# Antibody mutants against a Nosematidae ubiquitin-like domain-containing protein

Target: MGDNSKINDQEKITLKIQDQDGSTLEFKVKKNVTFRKILKTFADNVHKNPNELRLTFNGKVLGLDETPDLRNMEDGDELEVFALQVGGSYIKYFFYLFFMIDFFHKTR

Starting Fv, with heavy chain (HC) and light chain (LC) each numbered sequentially: VH: QVQLQQPGAELVQPGTSVRLSCKASGYSFTDDIMHWVKQRPGQGLEWIGEIIVDDGDINYNEKFKTKATLTVDKSSSTAYMQLSSLTSEDSAVYYCTRINLKRLEHQYWGQGTLVTVSA VL: DIQMTQSPASLSASVGETVTITCRASGNIFNEYAWYQQKQGKSPQLLVYNGDKLADGVPSRFSGSESGTQYSLKINSLQPEDFGSYYCQHHSFGTRTFGSGTKLELK

Backbone model:
Amino acid sequence: MGDNSKINDQEKITLKIQDQDGSTLEFKVKKNVTFRKILKTFADNVHKNPNELRLTFNGKVLGLDETPDLRNMEDGDELEVFALQVGGSYIKYFFYLFFMIDFFHKTR
Amino acid sequence: QVQLQQPGAELVQPGTSVRLSCKASGYSFTDDIMHWVKQRPGQGLEWIGEIIVDDGDINYNEKFKTKATLTVDKSSSTAYMQLSSLTSEDSAVYYCTRINLKRLEHQYWGQGTLVTVSA
Amino acid sequence: DIQMTQSPASLSASVGETVTITCRASGNIFNEYAWYQQKQGKSPQLLVYNGDKLADGVPSRFSGSESGTQYSLKINSLQPEDFGSYYCQHHSFGTRTFGSGTKLELK
């Protein structure tokens, strides 16, 4: 509610990323960060091709130039990271969850 | 109404540098990613690079990495591209275009600056 | 870098016809591509982004579609204002490479 209402730099929210066993991990991000930046950083650290990964929110794939602001995301919203295989199947990448946390902690 | 204002033309000498400007109005400049595009007469579009206004992160097309330098001035809502070591190959129209991170359905283009490098 | 191979280079069509312009990406870009229209003497304008989303003010006779690494712009029932040049562009990772363009002319 309140917040630093006069401070509009880097409105940060906590996003929850679901792992494959149902545990939820939290990340603090600027509301204007692009999902391109998030996915590129993730892919580089796990040595994957970033074009093979997707983020989803409420079952919808997030575009690379989209942001938490554009999607009207709020503190506590939940996302999932998926890998697309040839043929359009999704595989969840909860296996890398610890790595994602370490990233967002370092970028604060 | 969102606008991107660019000078219409620049006449420059080979071997020199030129700084092209692109002034934004309308939407918040700090939510912009500014892109630059080259178009030689009668030819297609080449993406030069982008600068994320809020944090200054830059991504270049490798072809232009030593030719172009992108900067922004937040206080004047202006993006700049400096082209160095000009040759006739640099004679082209240079567009700026903005992607506002809150308005992806709107993408605005400047009218372009015609750079002519003449002996 | 991912290249966008665009075809045809030119296309003649009559008002009322339906035309299709294609691009093939040299790598996986999924829905991270856009289509632009450039009328003679004017700046480019966005038609389609994120594969199938229309930019504001773009009529529904324009549509994007994909099959594998091939991406298509379809223009149903051409209007006089649709003639000009069209460019695809990927907006995935790396250089946001444009296709070489298609000039759509009235015939």

All structures and binding outcomes here came from computation, not experiment.

## CDR3 side chains and the CDR-H2 aspartates

The first mutant combined HC L104→S with LC F93→H and was predicted to bind far worse than the starting design. In CDR-H3, L104 had rested against target D65, E66 and L70, while F93 in CDR-L3 lay among target R36, L39, K40, P50, N51 and L64. Both replacements were more polar, so lost hydrophobic packing was a likely cause. The mutant could not be placed reliably on the target, leaving its own contacts unknown.

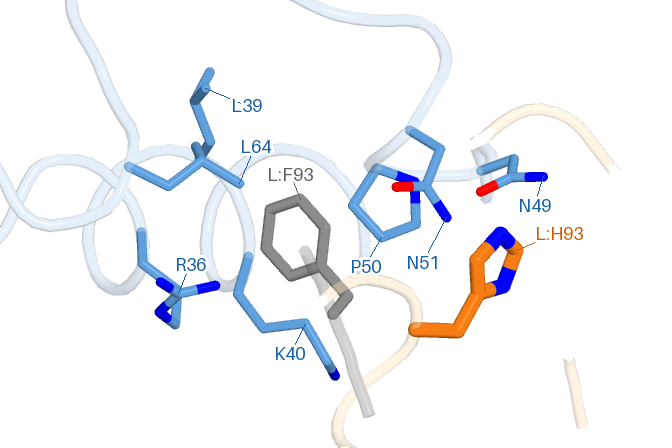
LC F93→H on the earlier pose near target R36, K40, P50 and L64, with the old side chain gray, the new one orange and the target blue. Only one of the repeated predictions is pictured each time, with dashes for its possible hydrogen bonds; some don't hold up in repeat predictions, and the text doesn't count them.

HC D54→L, together with LC N28→L, K53→N and S92→H, gave a large predicted loss and no dependable pose. D54 had formed a salt bridge with target K30 and a hydrogen bond to target N32, neither of which a leucine side chain can make. S92 had a backbone hydrogen bond to target R36, which a bulkier histidine may have disturbed. N28 only grazed target N51, and K53 had no lasting contact.

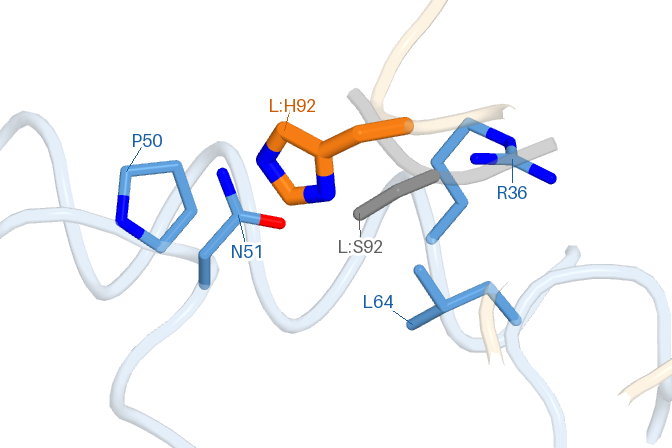
LC S92→H on the earlier pose, beside target R36, P50, N51 and L64.

With HC D57→N and LC F30→Q, predicted binding was much weaker. Asparagine kept the shape of D57 but lacked the charge for its salt bridge with target K37. In CDR-L1, glutamine replaced a ring that had lain against target R54 and L84. No binding arrangement emerged clearly, and either mutation could have been responsible.

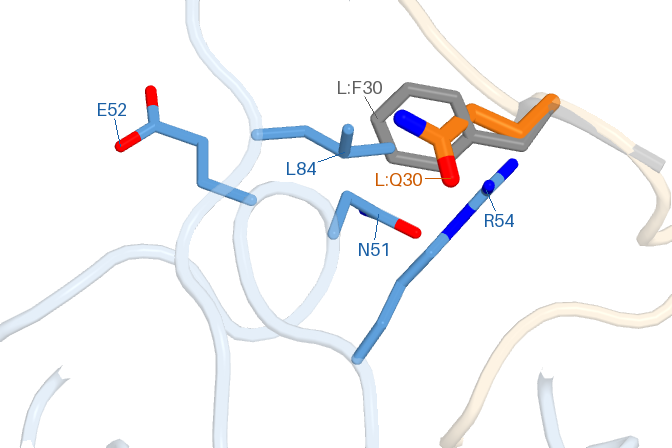
LC F30→Q on the earlier pose, near target E52, R54 and L84.

A mutant carrying HC D55→N and D57→E plus LC N28→G and R96→H was predicted to bind far worse. Both aspartates had paired with target K37; one was now neutral and the other longer. R96 in CDR-L3 had sat near the like charge of target R36, but it also formed a salt bridge with target D65, which a mostly neutral histidine would struggle to keep. With the pose uncertain, these charge changes seemed likelier causes than the loss of peripheral N28.

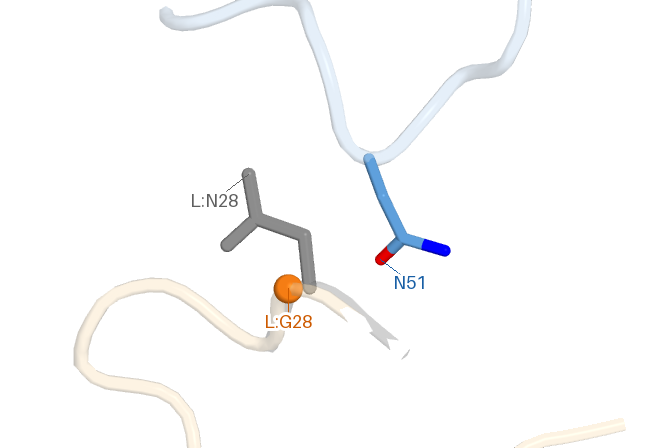
LC N28→G on the earlier pose, next to target N51.

Pairing LC F30→Y with F93→D brought a large predicted loss, and the modelled complex was unreliable. Tyrosine merely added a hydroxyl to the ring beside target R54 and L84. Aspartate was more drastic: despite nearby target R36 and K40, it would have put a charge against the nonpolar target L39, P50 and L64. The starting design remained the current lead.

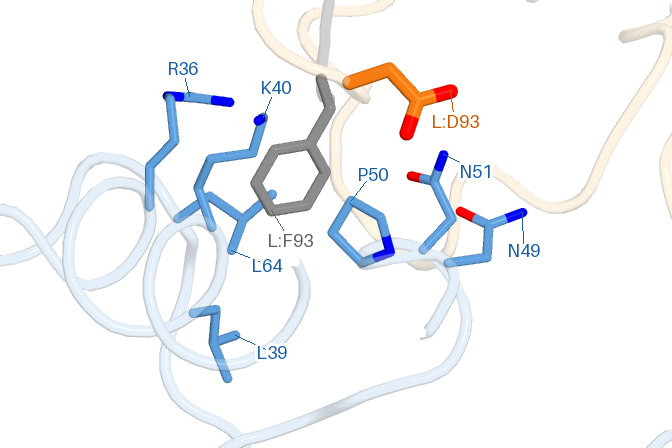
LC F93→D on the earlier pose, among target R36, L39, K40, P50 and L64.

## The light-chain loops

LC S92→E with F93→V was predicted to bind better. E92 kept the backbone hydrogen bond to target R36 and added packing against target N51. V93 touched fewer residues than phenylalanine had, but stayed against target R36, K40 and P50 and gained a backbone hydrogen bond to N51. Meanwhile, LC H91 lost its backbone hydrogen bond to R36. A smaller, still nonpolar side chain may have let the loop settle closer to N51, although neither mutation was tested alone. Both were carried forward in what became the current lead.

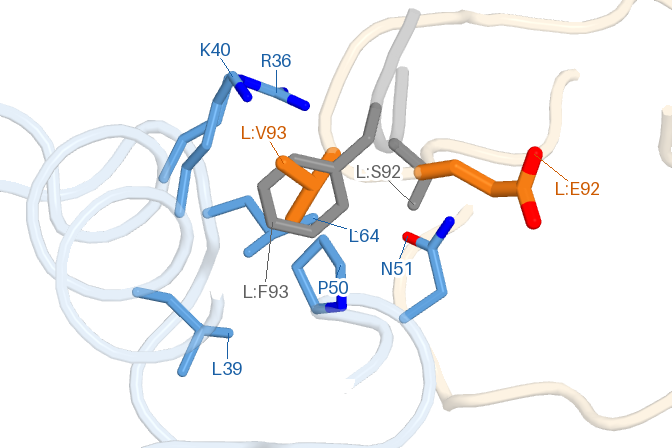
LC S92→E and F93→V, with target R36, K40, P50 and N51.

HC H106→E joined LC F30→G, N31→I and E32→F in a mutant whose predicted binding was stronger than the current lead's. Glycine gave up the packing of F30 on target E52, R54, L84 and Y90. Position 31, previously out of steady contact, now set an isoleucine against target V61. E32 had touched target G63 and L64 and hydrogen-bonded to the L64 backbone, whereas F32 lay on target R54, V61 and L64.

In effect, the hydrophobic contact of CDR-L1 moved toward V61, which plausibly outweighed what was surrendered. HC position 106 made no steady contact in either form, so contacts did not reveal its role. This mutant became the current lead, with all four mutations retained.

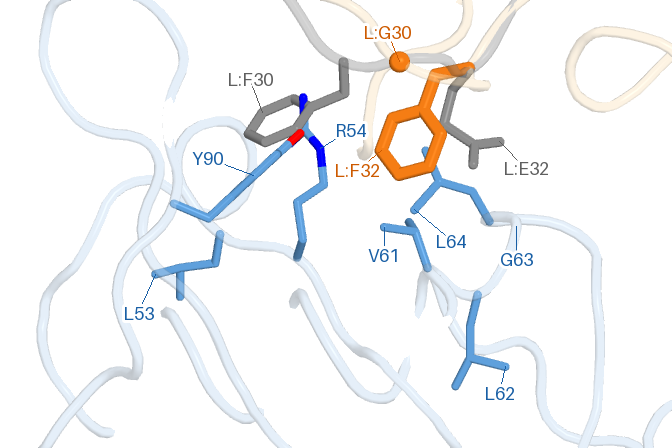
LC E32→F and F30→G, with target R54, V61, L64 and Y90.

For HC I99→L with LC R96→S, the result was a large predicted loss without a trustworthy pose. I99 had only brushed target D65, and leucine was a conservative substitute. Serine relieved the repulsion from target R36 but could not form a salt bridge with D65, suggesting that the bridge was worth more than the repulsion cost.

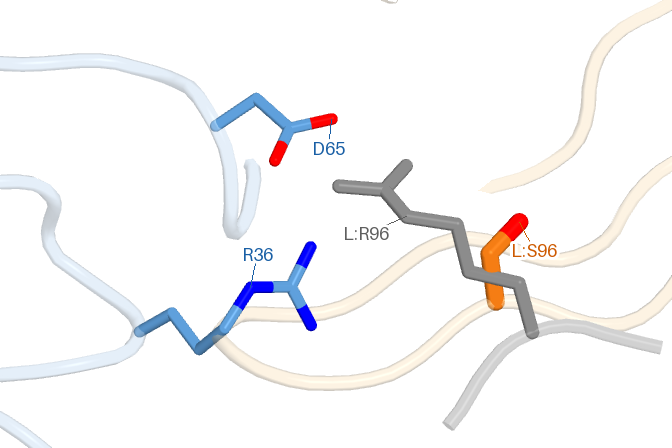
LC R96→S on the earlier pose, near target R36 and D65.

LC F32→E and V93→F restored two starting residues, and the mutant was predicted to bind far worse than the current lead. F32 had covered target R54, V61 and L64. V93 had backbone hydrogen bonds to target R36 and N51 and packed against target R36, K40, P50 and L64. The new pose was uncertain, but context probably mattered: with G30 still present, CDR-L1 now had no aromatic ring at either position 30 or 32.

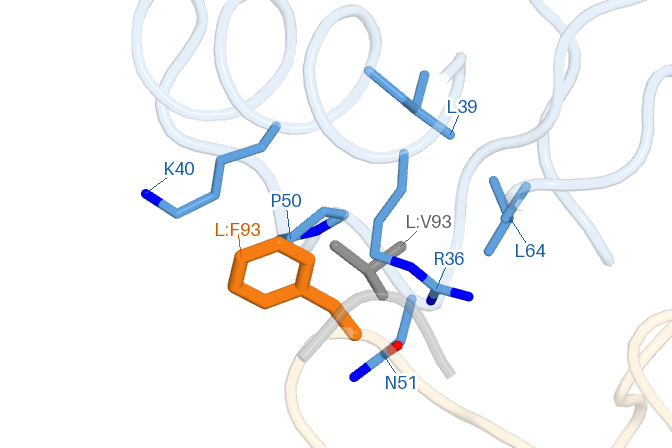
LC V93→F among target R36, K40, P50, N51 and L64.

## The heavy-chain loops near target T34 and D65

Predicted binding was much weaker with HC I33→S and L101→R, and no pose was well supported. I33 in CDR-H1 had lightly touched target T34 and D65, while L101 in CDR-H3 packed on T34. A long, charged arginine may have fitted that small contact poorly, or serine may have removed support from the neighboring loops.

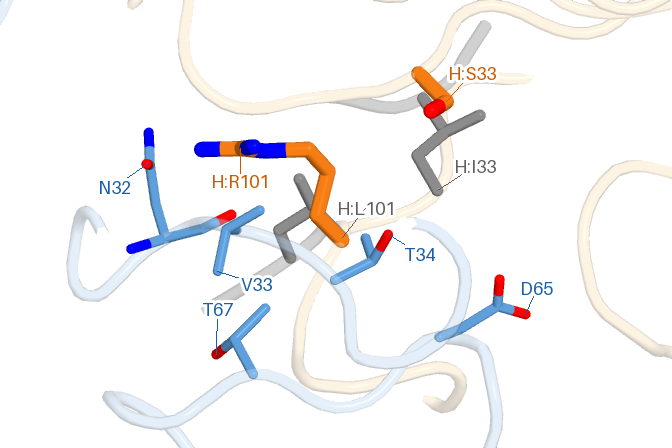
HC L101→R and I33→S on the earlier pose, near target T34, D65 and T67.

HC D55→W, L101→I and R103→K, combined with LC E92→D, produced a large predicted loss. Here the binder shifted on the target. W55 lost the salt bridge to target K37, I101 lost the packing on target T34, and K103 lacked even the slight contact R103 had made with target L70. The shorter D92 only skimmed target N51 and no longer hydrogen-bonded to target R36. Because the whole pose moved, these losses could not be assigned to individual mutations.

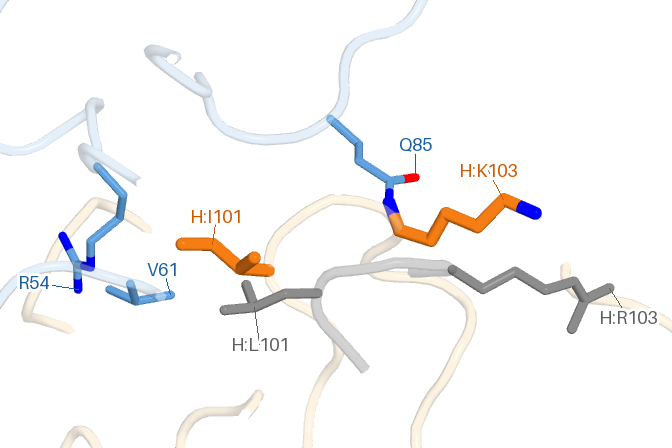
HC L101→I and R103→K, with the old binder laid onto the new pose and target R54, V61 and Q85 drawn.

The mutant with HC D31→E, E50→K and L104→G and LC R96→Y was predicted to bind far worse and could not be confidently positioned. E50 in CDR-H2 had formed a salt bridge with target R36, so lysine would have turned attraction into repulsion. Glycine removed the side chain lying on target D65, E66 and L70, and tyrosine removed the charge paired with D65. Lengthening D31 may also have disturbed its hydrogen bond to target N32.

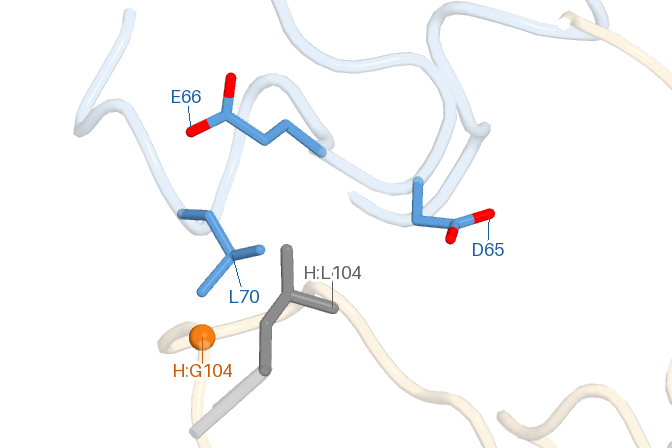
HC L104→G on the earlier pose, beside target D65, E66 and L70.

Another large predicted loss followed HC E50→W and L104→Y with LC H91→R and R96→D. Tryptophan could not pair ionically with target R36, and tyrosine may have been too bulky for the leucine's site. D96 might have attracted R36 but would have faced the like charge of target D65. H91 had only grazed target L64 and D65, and without a credible pose there was no evidence that R91 took over the bridge.

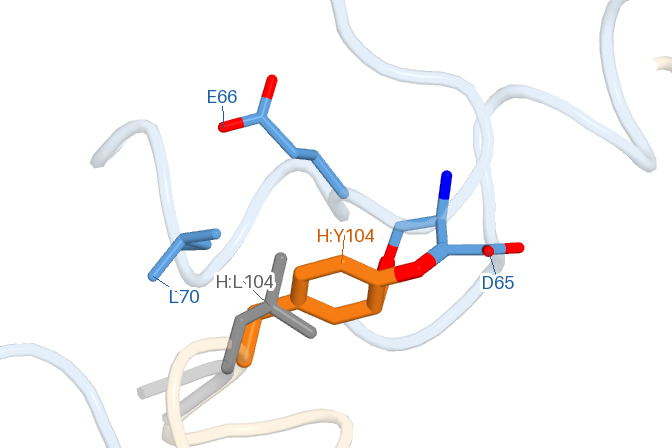
HC L104→Y beside target D65, E66 and L70.

HC D55→G, L101→E and K102→S plus LC N50→K left predicted binding much weaker and the pose unresolved. Glycine and serine removed the charges for salt bridges with target K37 and D9, respectively. Glutamate replaced the leucine on target T34, bringing negative charge toward acidic target D65 and E66. N50 in CDR-L2 had scarcely touched target G63 and E66, and any attraction lysine offered there evidently did not compensate.

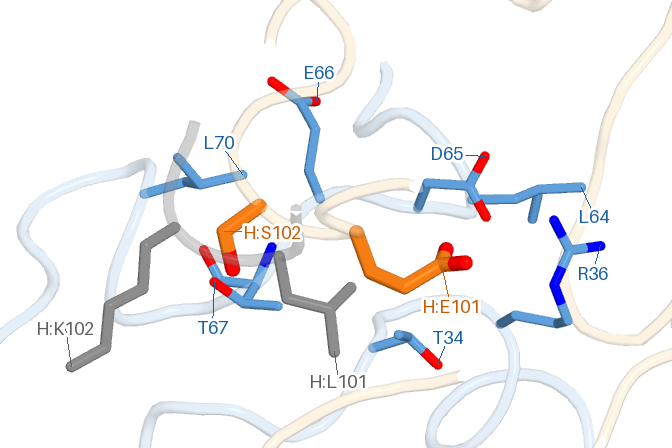
HC K102→S and L101→E on the earlier pose, near target T34, D65, E66 and T67.

## Core and rim contacts across both chains

LC I31→S, F32→I, N50→Y and R96→D together were predicted to bind far worse. Serine offered little to target V61, and isoleucine probably could not span target R54, V61 and L64 as the ring had. Tyrosine added bulk at a marginal contact, while aspartate again reversed the charge facing target D65. No reliable complex was obtained to separate these effects.

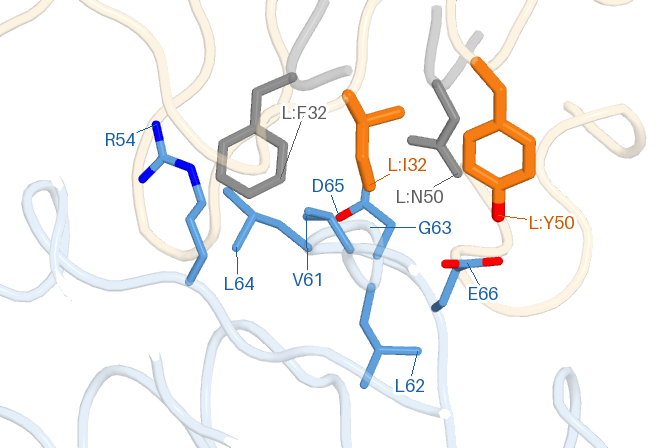
LC F32→I and N50→Y on the earlier pose, near target R54, V61, L64 and E66.

The combination of LC V93→E and R96→K gave a large predicted loss, with no convincing placement. Like the earlier aspartate, E93 would have brought charge to the partly nonpolar site around target P50 and L64. Lysine kept the positive charge facing target D65 but lacked arginine's reach and forked hydrogen-bonding group. Whether it would have been tolerated alone stayed unknown.

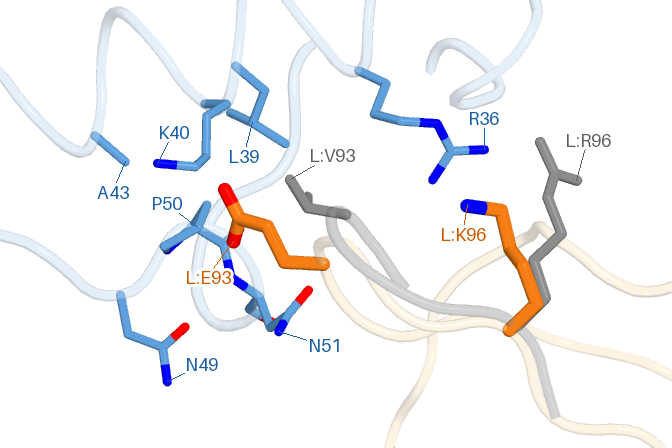
LC V93→E and R96→K on the earlier pose, near target R36, K40, P50 and N51.

With HC I33→A and L104→I and LC N28→T and H91→F, predicted binding was far weaker and the pose doubtful. I33 and H91 had made only light contacts near target D65, and N28 had brushed target R54, L84, G88 and Y90. Only L104 had packed substantially, so isoleucine's different branching may have mattered, but the contacts did not readily explain so large a loss.

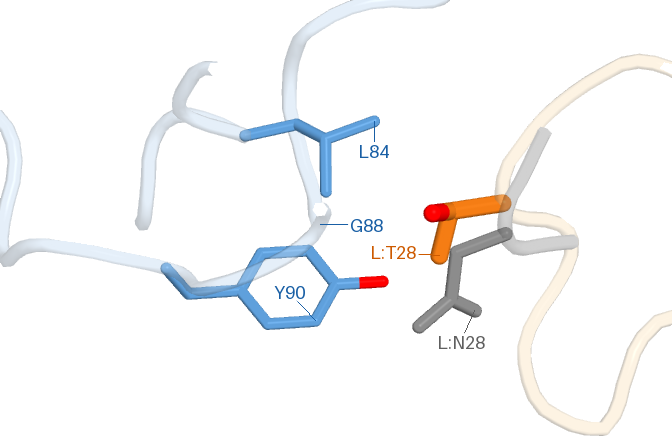
LC N28→T on the earlier pose, near target L84, G88 and Y90.

HC T30→I, D54→W, D57→S and L101→M yielded a mutant predicted to bind far worse, with no settled pose. Tryptophan and serine removed the acids paired with target K30 and K37, and put the hydrogen bond to target N32 at risk. Those changes looked more damaging than a flexible methionine against target T34 or the replacement of T30, which had no steady contact.

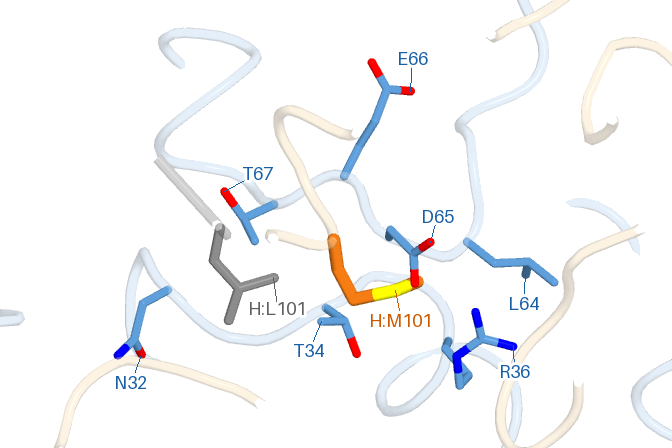
HC L101→M on the earlier pose, near target N32, T34, D65 and T67.

## The interface as a whole

The best design overall carried HC H106→E and LC F30→G, N31→I, E32→F, S92→E and F93→V. It was predicted to bind far better than the starting design, with moderate confidence in the modelled interface.

Final Fv: VH: QVQLQQPGAELVQPGTSVRLSCKASGYSFTDDIMHWVKQRPGQGLEWIGEIIVDDGDINYNEKFKTKATLTVDKSSSTAYMQLSSLTSEDSAVYYCTRINLKRLEEQYWGQGTLVTVSA VL: DIQMTQSPASLSASVGETVTITCRASGNIGIFYAWYQQKQGKSPQLLVYNGDKLADGVPSRFSGSESGTQYSLKINSLQPEDFGSYYCQHHEVGTRTFGSGTKLELK

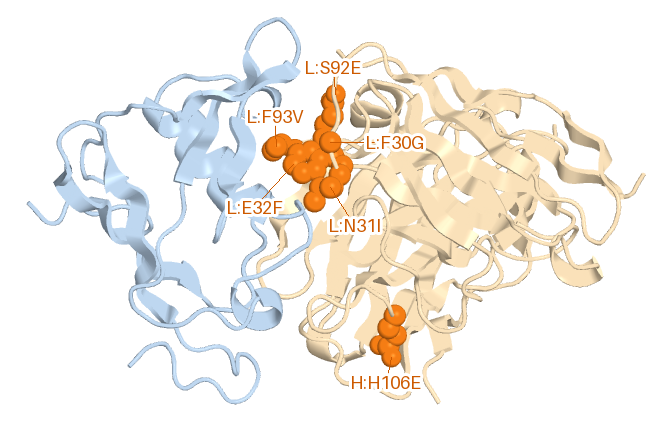
The whole final complex, with the target pale blue, the binder pale orange and side chains that differ from the start as orange spheres.

Every mutant combined several mutations, so the preferences at individual positions remained inferences. On the heavy chain, the predictions favored acids facing the target's basic residues: E50 for R36, D54 for K30, and D55 and D57 for K37. They also favored keeping HC D31 and D54 as hydrogen-bond partners for target N32, and HC K102 opposite target D9. Leucines suited HC 101, on target T34, and HC 104, on target D65, E66 and L70; no mutant replacing either, even with isoleucine, fared well.

On the light chain, the predictions favored hydrophobic cover for target V61 and L64, supplied by I31 and aromatic F32 beside a glycine at position 30. In CDR-L3 they favored E92 with a compact, nonpolar V93, whose backbone bonded to target R36 and N51, and R96 paired with target D65 despite the nearby R36. They argued against neutralizing or reversing the salt-bridge charges, placing polar or acidic side chains at LC 93, and leaving CDR-L1 without an aromatic ring against the target.